Student: The target is a DUF4439 domain-containing protein from Propionibacteriales: MTAGREALQRALAAEHAAVYGYGVVGGVLGEDSSLATTGYADHRGHRDRLIELIGADAVAAEPAYQLPFRVSNERQAERLGIEIEHRCAKVYAGVVSQTTGKHRMLAARSLAECAVRALDWGADPEPFPGLGD

The starting antibody Fv is: VH: DVQLVESGGGLVQPGGSRKLSCAASGFTFSEYNMHWVRQAPEKGLEWVAYIDQDSDDIYYADTVKGRFTISRDNPKNTLFLQMTSLRSEDTAMYYCARARLDDDIGIYYMDVWGAGTTVTVSS VL: DIQLTQSPASLAVSLGQRVTISCRASESLEFRDRNDLQWYQQKPGQPPKLLIYAASYLESGVPARFSGSGSGTDFSLNIHPVEEDDIAMYFCQQSFTVHDTFGGGTKLEIK

Predicted starting complex, target first:
Amino acid sequence: MTAGREALQRALAAEHAAVYGYGVVGGVLGEDSSLATTGYADHRGHRDRLIELIGADAVAAEPAYQLPFRVSNERQAERLGIEIEHRCAKVYAGVVSQTTGKHRMLAARSLAECAVRALDWGADPEPFPGLGD
Amino acid sequence: DVQLVESGGGLVQPGGSRKLSCAASGFTFSEYNMHWVRQAPEKGLEWVAYIDQDSDDIYYADTVKGRFTISRDNPKNTLFLQMTSLRSEDTAMYYCARARLDDDIGIYYMDVWGAGTTVTVSS
Amino acid sequence: DIQLTQSPASLAVSLGQRVTISCRASESLEFRDRNDLQWYQQKPGQPPKLLIYAASYLESGVPARFSGSGSGTDFSLNIHPVEEDDIAMYFCQQSFTVHDTFGGGTKLEIK
Repeated sequence: MTAGREALQRALAAEHAAVYGYGVVGGVLGEDSSLATTGYADHRGHRDRLIELIGADAVAAEPAYQLPFRVSNERQAERLGIEIEHRCAKVYAGVVSQTTGKHRMLAARSLAECAVRALDWGADPEPFPGLGD
Repeated sequence: DVQLVESGGGLVQPGGSRKLSCAASGFTFSEYNMHWVRQAPEKGLEWVAYIDQDSDDIYYADTVKGRFTISRDNPKNTLFLQMTSLRSEDTAMYYCARARLDDDIGIYYMDVWGAGTTVTVSS
Repeated sequence: DIQLTQSPASLAVSLGQRVTISCRASESLEFRDRNDLQWYQQKPGQPPKLLIYAASYLESGVPARFSGSGSGTDFSLNIHPVEEDDIAMYFCQQSFTVHDTFGGGTKLEIK
């Protein structure tokens, strides 16, 4: 398995976790949150695209994921939204570094979308999205 | 009066098991998340475990994960801590504590504590 | 896990003086101008009792001579004027992550 293909699998794993996390966010914020609703739909779309690119060897989602903090109110749900987008941005930066051509361009687009969505949740602007610690 | 009363402590040999109970009264137990916190003799406080009101979210300290199980019986207003594979390092006073969420600021804190029950692990 | 470092480990002061206890977190506890840091008092032979939540909010029934301040990684508990009833251990605690942690404690004595 190539480094580029391994990077795509890590991005798929991150999208599986993101879909789960947005389920938690949406459960707390409810249907009135357009950020929660569109974020959920967007990450599902990215997940599906990666499954299509990877094919039969695509990694499966876990049944559930441990959260980094308790999420039971709006403040905590917004914090989780930021955490999801930061984690996904970091993974897509890895895909950019490990791929070329079409795969690199798709990863760069996804990285940018995650960075923008983090800002929409209220994260501080980052000069180098996906490259922080 | 809001009250938490722990029980089930005592002397146990290394490798043994023990189940602690925490009886709650004076509030609607099923609406609150709960903690176990322990304090070794002459030492500070160490968080042990957390359970939400529906038992959907359960978290453990790394030092007890795989050996301890937190649970609750909401109809009986009781919190439990099942301890197995006990070690001398588990010797402590065990407190149950009620978690409160302040709706305005969105922060959890432990507003009510029990008096504690002592577990001593000694050969 | 987030480490909380308290200082001093112990101190003795005269009645009526001011006490400041420090708590430093290994990571910021701040999100949207709120800090997930609490202060507890534990008198000899008693369970802990909540004093301050969210860095600076005084729990109901706690005397106004207790106050909390700080943000991010640096927090303080202030007691002024110190009274005999304040002889206790004091602990900071964070609830920012799922793995709560406590500071090592500060023992306050009256000299």

Every structure and outcome here comes from computation, and none from experiment.

Does H:Y108->N + L:F31->K push the predicted affinity up or down?

Tutor: Down. H: and L: mark the heavy and light chains, each numbered sequentially; unprefixed residues are the target's. In the starting design, H:Y108 in CDR-H3 touches and hydrogen-bonds to S72. L:F31 in CDR-L1 lies against R75, R79 and I82, its backbone bonded to R75. The variant has no reliable placement, so we keep the start. Lysine beside two arginines may be repelled, but either mutation could be responsible.

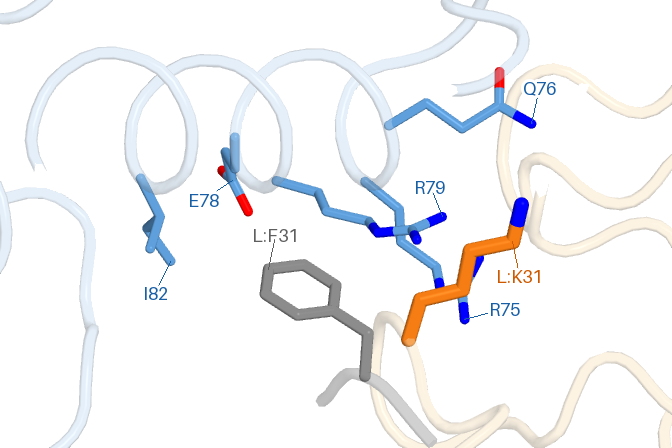
L:F31->K on the earlier pose near R75, R79 and I82, with the old side chain gray, the new orange and target residues blue. Only one of the repeated predictions is pictured each time, with dashes for its possible hydrogen bonds; a bond that most other predictions lack is treated as absent in the text.

Student: Pick the word for the modelled binding of H:Y50->R + L:R32->N: stronger or weaker?

Tutor: Weaker, with an uncertain pose. H:Y50 in CDR-H2 rests on R70, where another arginine would bring like charges together. L:R32 forms a salt bridge with E78 and a hydrogen bond to the W121 backbone, and asparagine is probably too short and neutral to substitute.

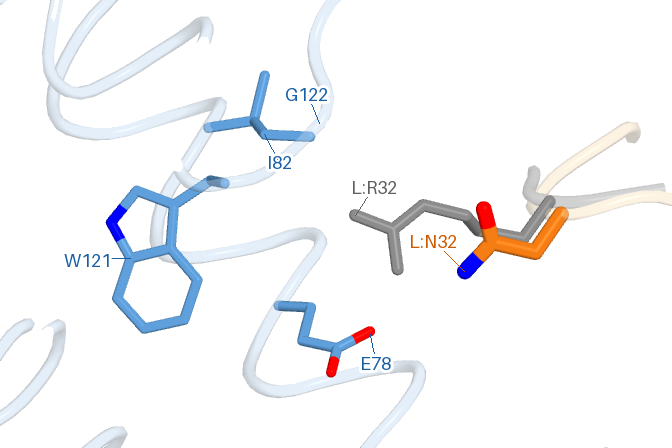
L:R32->N laid onto the earlier pose near E78 and W121.

Student: Is H:Y50->D + L:F96->L predicted to be a weaker or stronger partner?

Tutor: Weaker, it appears, and again it cannot be placed with confidence. The mutations remove the ring against R70 and the CDR-L3 ring against R79. Aspartate complements R70 in charge, yet this pair gains nothing, and I cannot divide the blame.

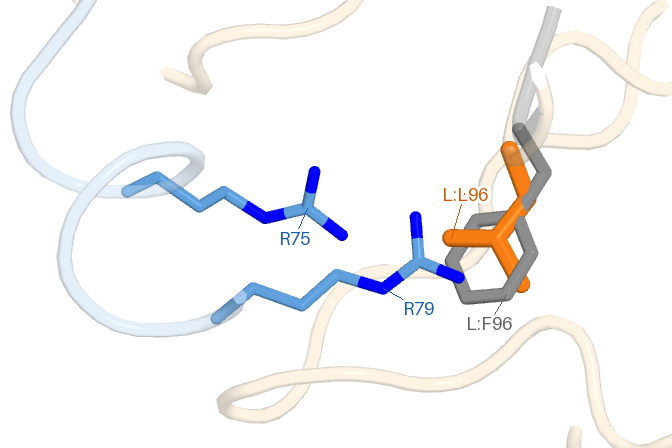
L:F96->L with R75 and R79.

Student: Does L:F31->L alone move the computed affinity up or down?

Tutor: Down, with no dependable pose. Leucine is still hydrophobic, so that property seems insufficient. A flat aromatic face probably fits the arginines and I82 better than a branched chain does.

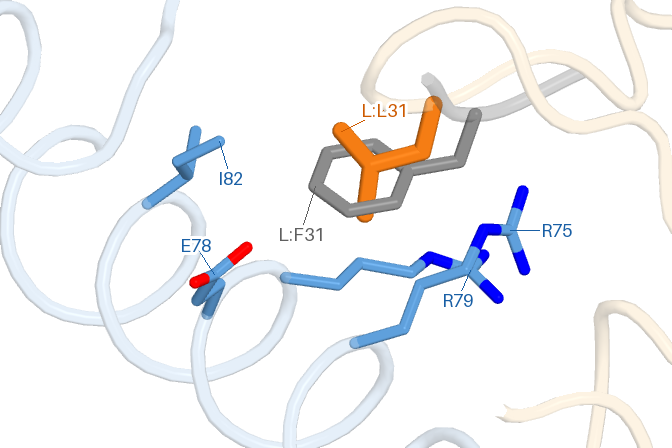
L:F31->L beside R75, R79 and I82.

Student: And H:Y108->E: stronger or weaker in the prediction?

Tutor: Stronger. The tyrosine's contacts with S72 give way to a salt bridge between glutamate and R70. L:T97 loses its backbone hydrogen bond to R70, but the new charge pairing seems to outweigh the losses. This becomes the working design.

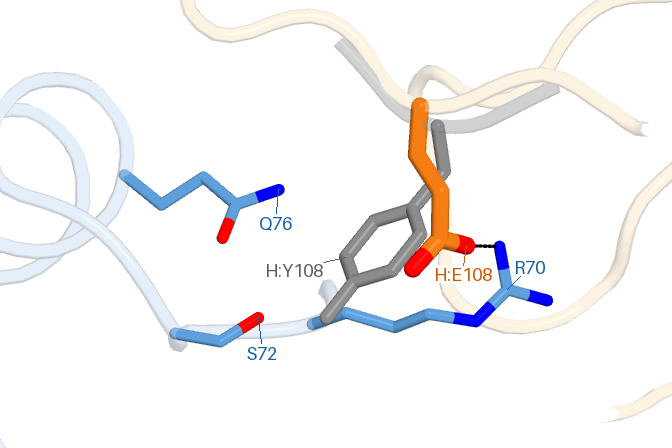
H:Y108->E near R70 and S72.

Student: Would L:F31->E be expected to make a weaker or stronger partner?

Tutor: Much weaker, it appears, and no convincing pose emerges. An acid near R75 and R79 sounds attractive, but it gives up the ring's packing and also sits near E78 and nonpolar I82. As with leucine, the missing aromatic surface is a likely cause.

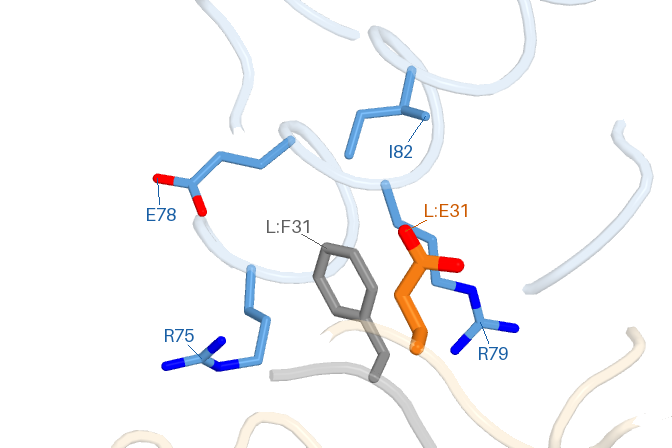
L:F31->E among R75, E78, R79 and I82.

Student: Which way does L:V98->Y + L:D100->F push the predicted affinity?

Tutor: Neither direction, it seems. The CDR-L3 tyrosine keeps valine's backbone bond to P68 and its contact with F69, and trades a backbone bond to R70 for packing there. L:F100 gives up the R70 salt bridge and finds no lasting partner. Elsewhere, H:I58 and H:Y59 gain hydrogen bonds to Q66 and L67, and H:L101 shifts from N73 to R70, while H:Y50 loses R70 and H:G106 loses N73. These changes may cancel, and the working design stays.

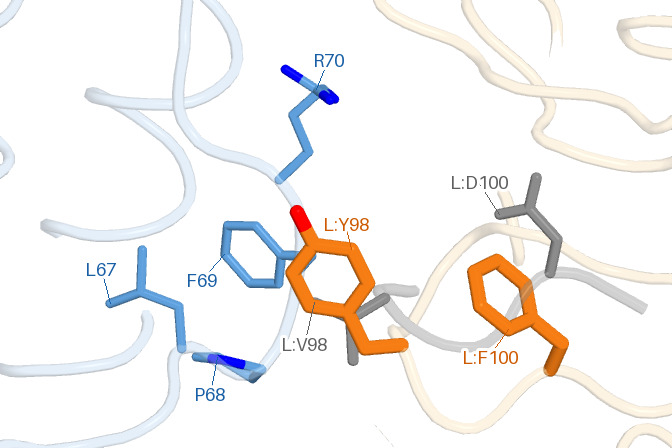
L:V98->Y + L:D100->F beside P68, F69 and R70.

Student: Is modelled binding stronger or weaker with H:L101->D + H:I107->V?

Tutor: Stronger. In CDR-H3, leucine only leans on N73, whereas aspartate hydrogen-bonds to it, a natural match for an amide. The smaller valine merely grazes N73 and R75, where isoleucine sat against R75, and the L:R34 backbone gains a bond to R75. Neither mutation is isolated, and both carry forward.

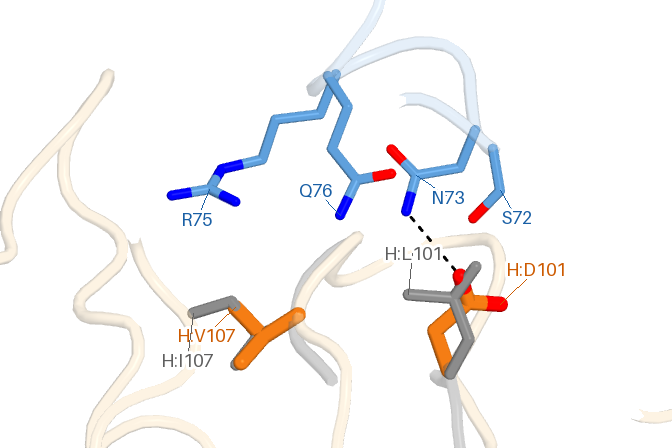
H:L101->D + H:I107->V near N73 and R75.

Student: Does H:N33->Q give a weaker or stronger predicted partner?

Tutor: Apparently neither. This CDR-H1 asparagine hardly reaches S72, and the longer glutamine hydrogen-bonds to it. Such a bond may do little more than replace one with water. We keep asparagine.

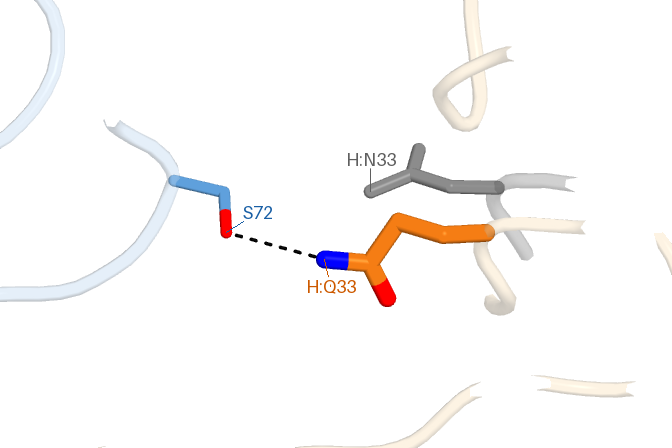
H:N33->Q beside S72.

Student: Does L:F96->I + L:T97->N send the computed affinity up or down?

Tutor: Neither, it seems. Isoleucine preserves both the packing and the backbone bond with R79, so a ring appears dispensable here. Asparagine, like threonine, just brushes P68 to R70, and now R79 too. The L:R34 bond to R75 disappears, and the pair is not kept.

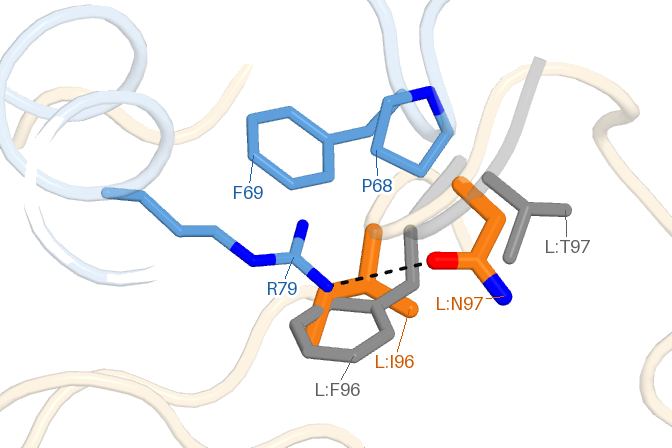
L:F96->I + L:T97->N with P68, F69 and R79.

Student: Stronger or weaker predicted binding for H:Y59->D + L:S95->A?

Tutor: Far weaker. In CDR-H2, aspartate replaces tyrosine's packing on R70 with a salt bridge, but H:E108 loses its own bridge and L:V98 stops resting on R70. Position L:95 makes only glancing contact with R70 either way. Perhaps the acids compete for one arginine, though the alanine may also contribute.

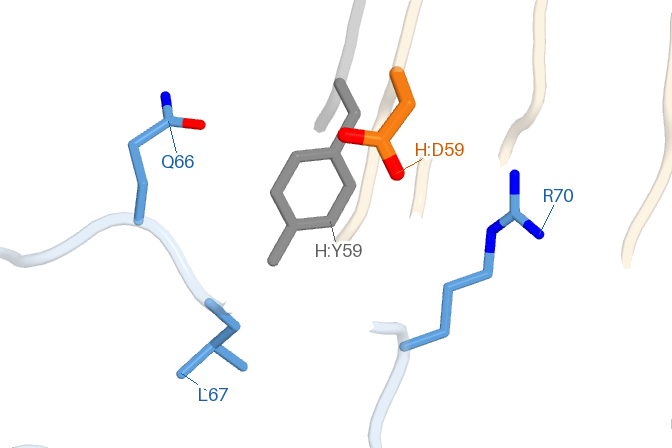
H:Y59->D near Q66, L67 and R70.

Student: Is the L:R34->Y variant a weaker or stronger partner in the model?

Tutor: Stronger, it appears, and it becomes the working design. Both residues bond to R75 through their CDR-L1 backbone, so the contacts do not explain the gain. Removing a positive charge near R75 plausibly eases repulsion.

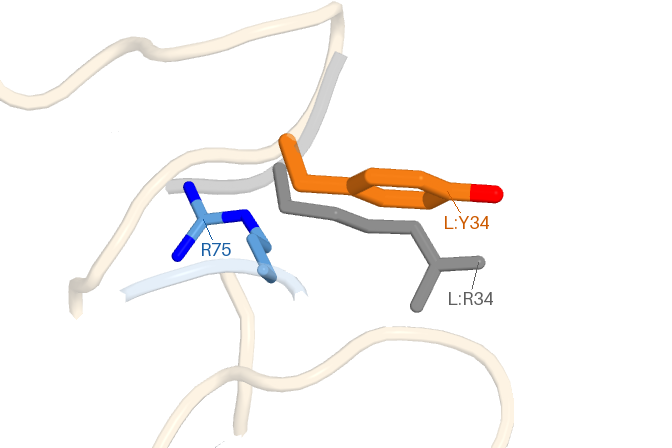
L:R34->Y beside R75.

Student: Does H:S55->G + L:H99->P raise or lower the expected affinity?

Tutor: It raises it, and both carry forward. Neither position holds a steady contact with the target, before or after. However, H:Y59 gains a hydrogen bond to the F69 backbone, and L:V98 regains its backbone bond with P68 while letting go of R70. Glycine permits unusual turns and proline restricts the backbone, so changes in the shape of CDR-H2 or CDR-L3 may be responsible.

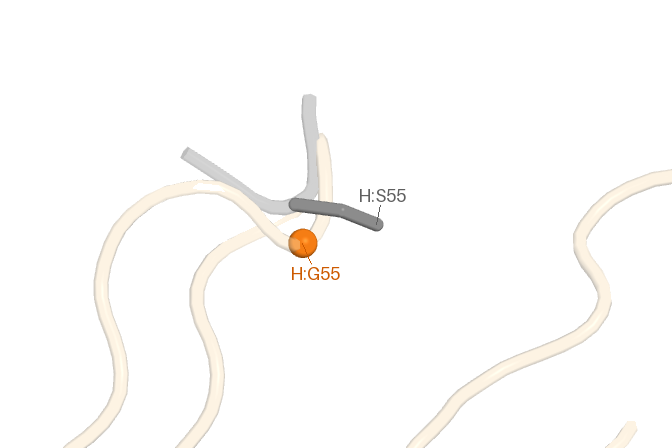
H:S55->G, with no target residue close enough to draw.

Student: What about H:N33->Q + L:V98->A: stronger or weaker, as computed?

Tutor: Neither; about equal. Glutamine again reaches S72. Alanine retains the backbone bond with P68 but loses valine's contact with F69, which H:Y59 now touches. That suggests the backbone matters more than side-chain size at L:98. The working design is unchanged.

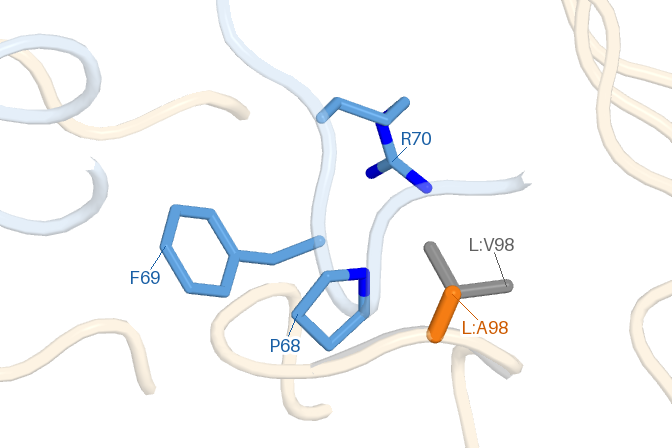
L:V98->A beside P68, F69 and R70.

Student: Is H:I105->T predicted to be a weaker or stronger partner?

Tutor: Apparently neither. This CDR-H3 isoleucine scarcely meets R75. With threonine, the backbone bonds to R75, but H:Y59 loses its bond to F69. The exchange looks even, and isoleucine stays.

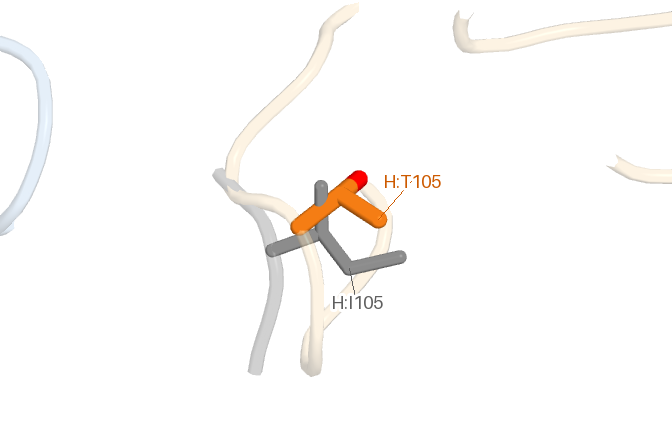
H:I105->T, with no target residue near enough to show.

Student: On the present working design, does H:N33->Q push the modelled affinity up or down?

Tutor: Neither direction, it seems. The S72 hydrogen bond forms once more without a clear benefit, so asparagine remains.

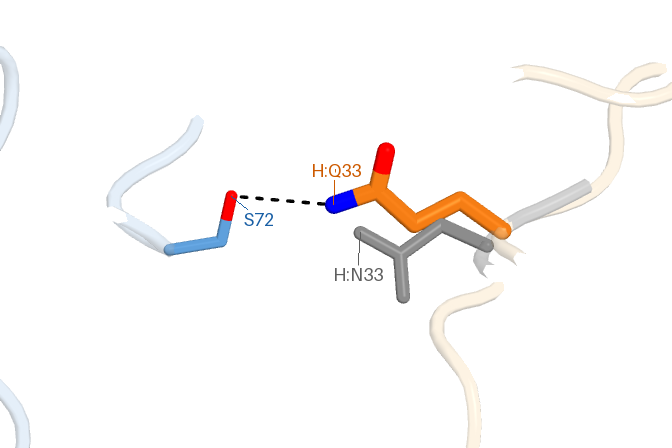
H:N33->Q next to S72.

Student: Which design comes out best overall?

Tutor: The one carrying H:S55->G + H:L101->D + H:I107->V + H:Y108->E + L:R34->Y + L:H99->P. It is predicted to bind far better than the start, with a confidently modelled interface.

Its sequence is: VH: DVQLVESGGGLVQPGGSRKLSCAASGFTFSEYNMHWVRQAPEKGLEWVAYIDQDGDDIYYADTVKGRFTISRDNPKNTLFLQMTSLRSEDTAMYYCARARDDDDIGVEYMDVWGAGTTVTVSS VL: DIQLTQSPASLAVSLGQRVTISCRASESLEFRDYNDLQWYQQKPGQPPKLLIYAASYLESGVPARFSGSGSGTDFSLNIHPVEEDDIAMYFCQQSFTVPDTFGGGTKLEIK

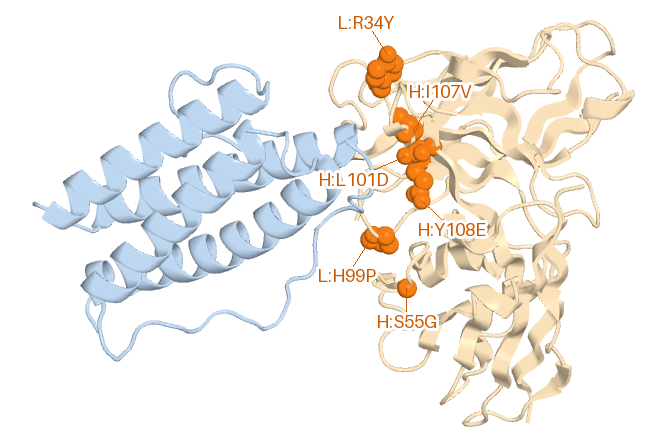
The final complex, with the target pale blue, the binder pale orange and side chains that differ from the start as orange spheres.

Student: So what does this target want from a binder?

Tutor: The predictions favor a binder fitted around three arginines, with rings and acids each in particular places. On the helix, they favor aromatic L:F31 against R75, R79 and I82, acidic L:D36 paired with R75, and basic L:R32 reaching E78 and the W121 backbone. Neutral tyrosine does better than arginine at L:34, and hydrophobic L:96 covers R79, where isoleucine seems tolerated.

Along the target's loop, they favor R70 held between the tyrosines H:Y50 and H:Y59 and the acids H:E108 and L:D100, although that last bridge can be lost in a compensated variant. H:D101, introduced alongside H:V107, bonds to N73. The H:G106 backbone binds N73 and R75, and the L:V98 backbone binds P68. Glycine at H:55 and proline at L:99 help as a pair, apparently indirectly.

The predictions argue against replacing L:F31, even with a hydrophobic or acidic residue. More tentatively, since those mutations came in pairs, they argue against losing L:R32 or putting charges at H:50 or H:59. An added hydrogen bond or salt bridge is no guarantee of improvement, especially when it displaces an existing one.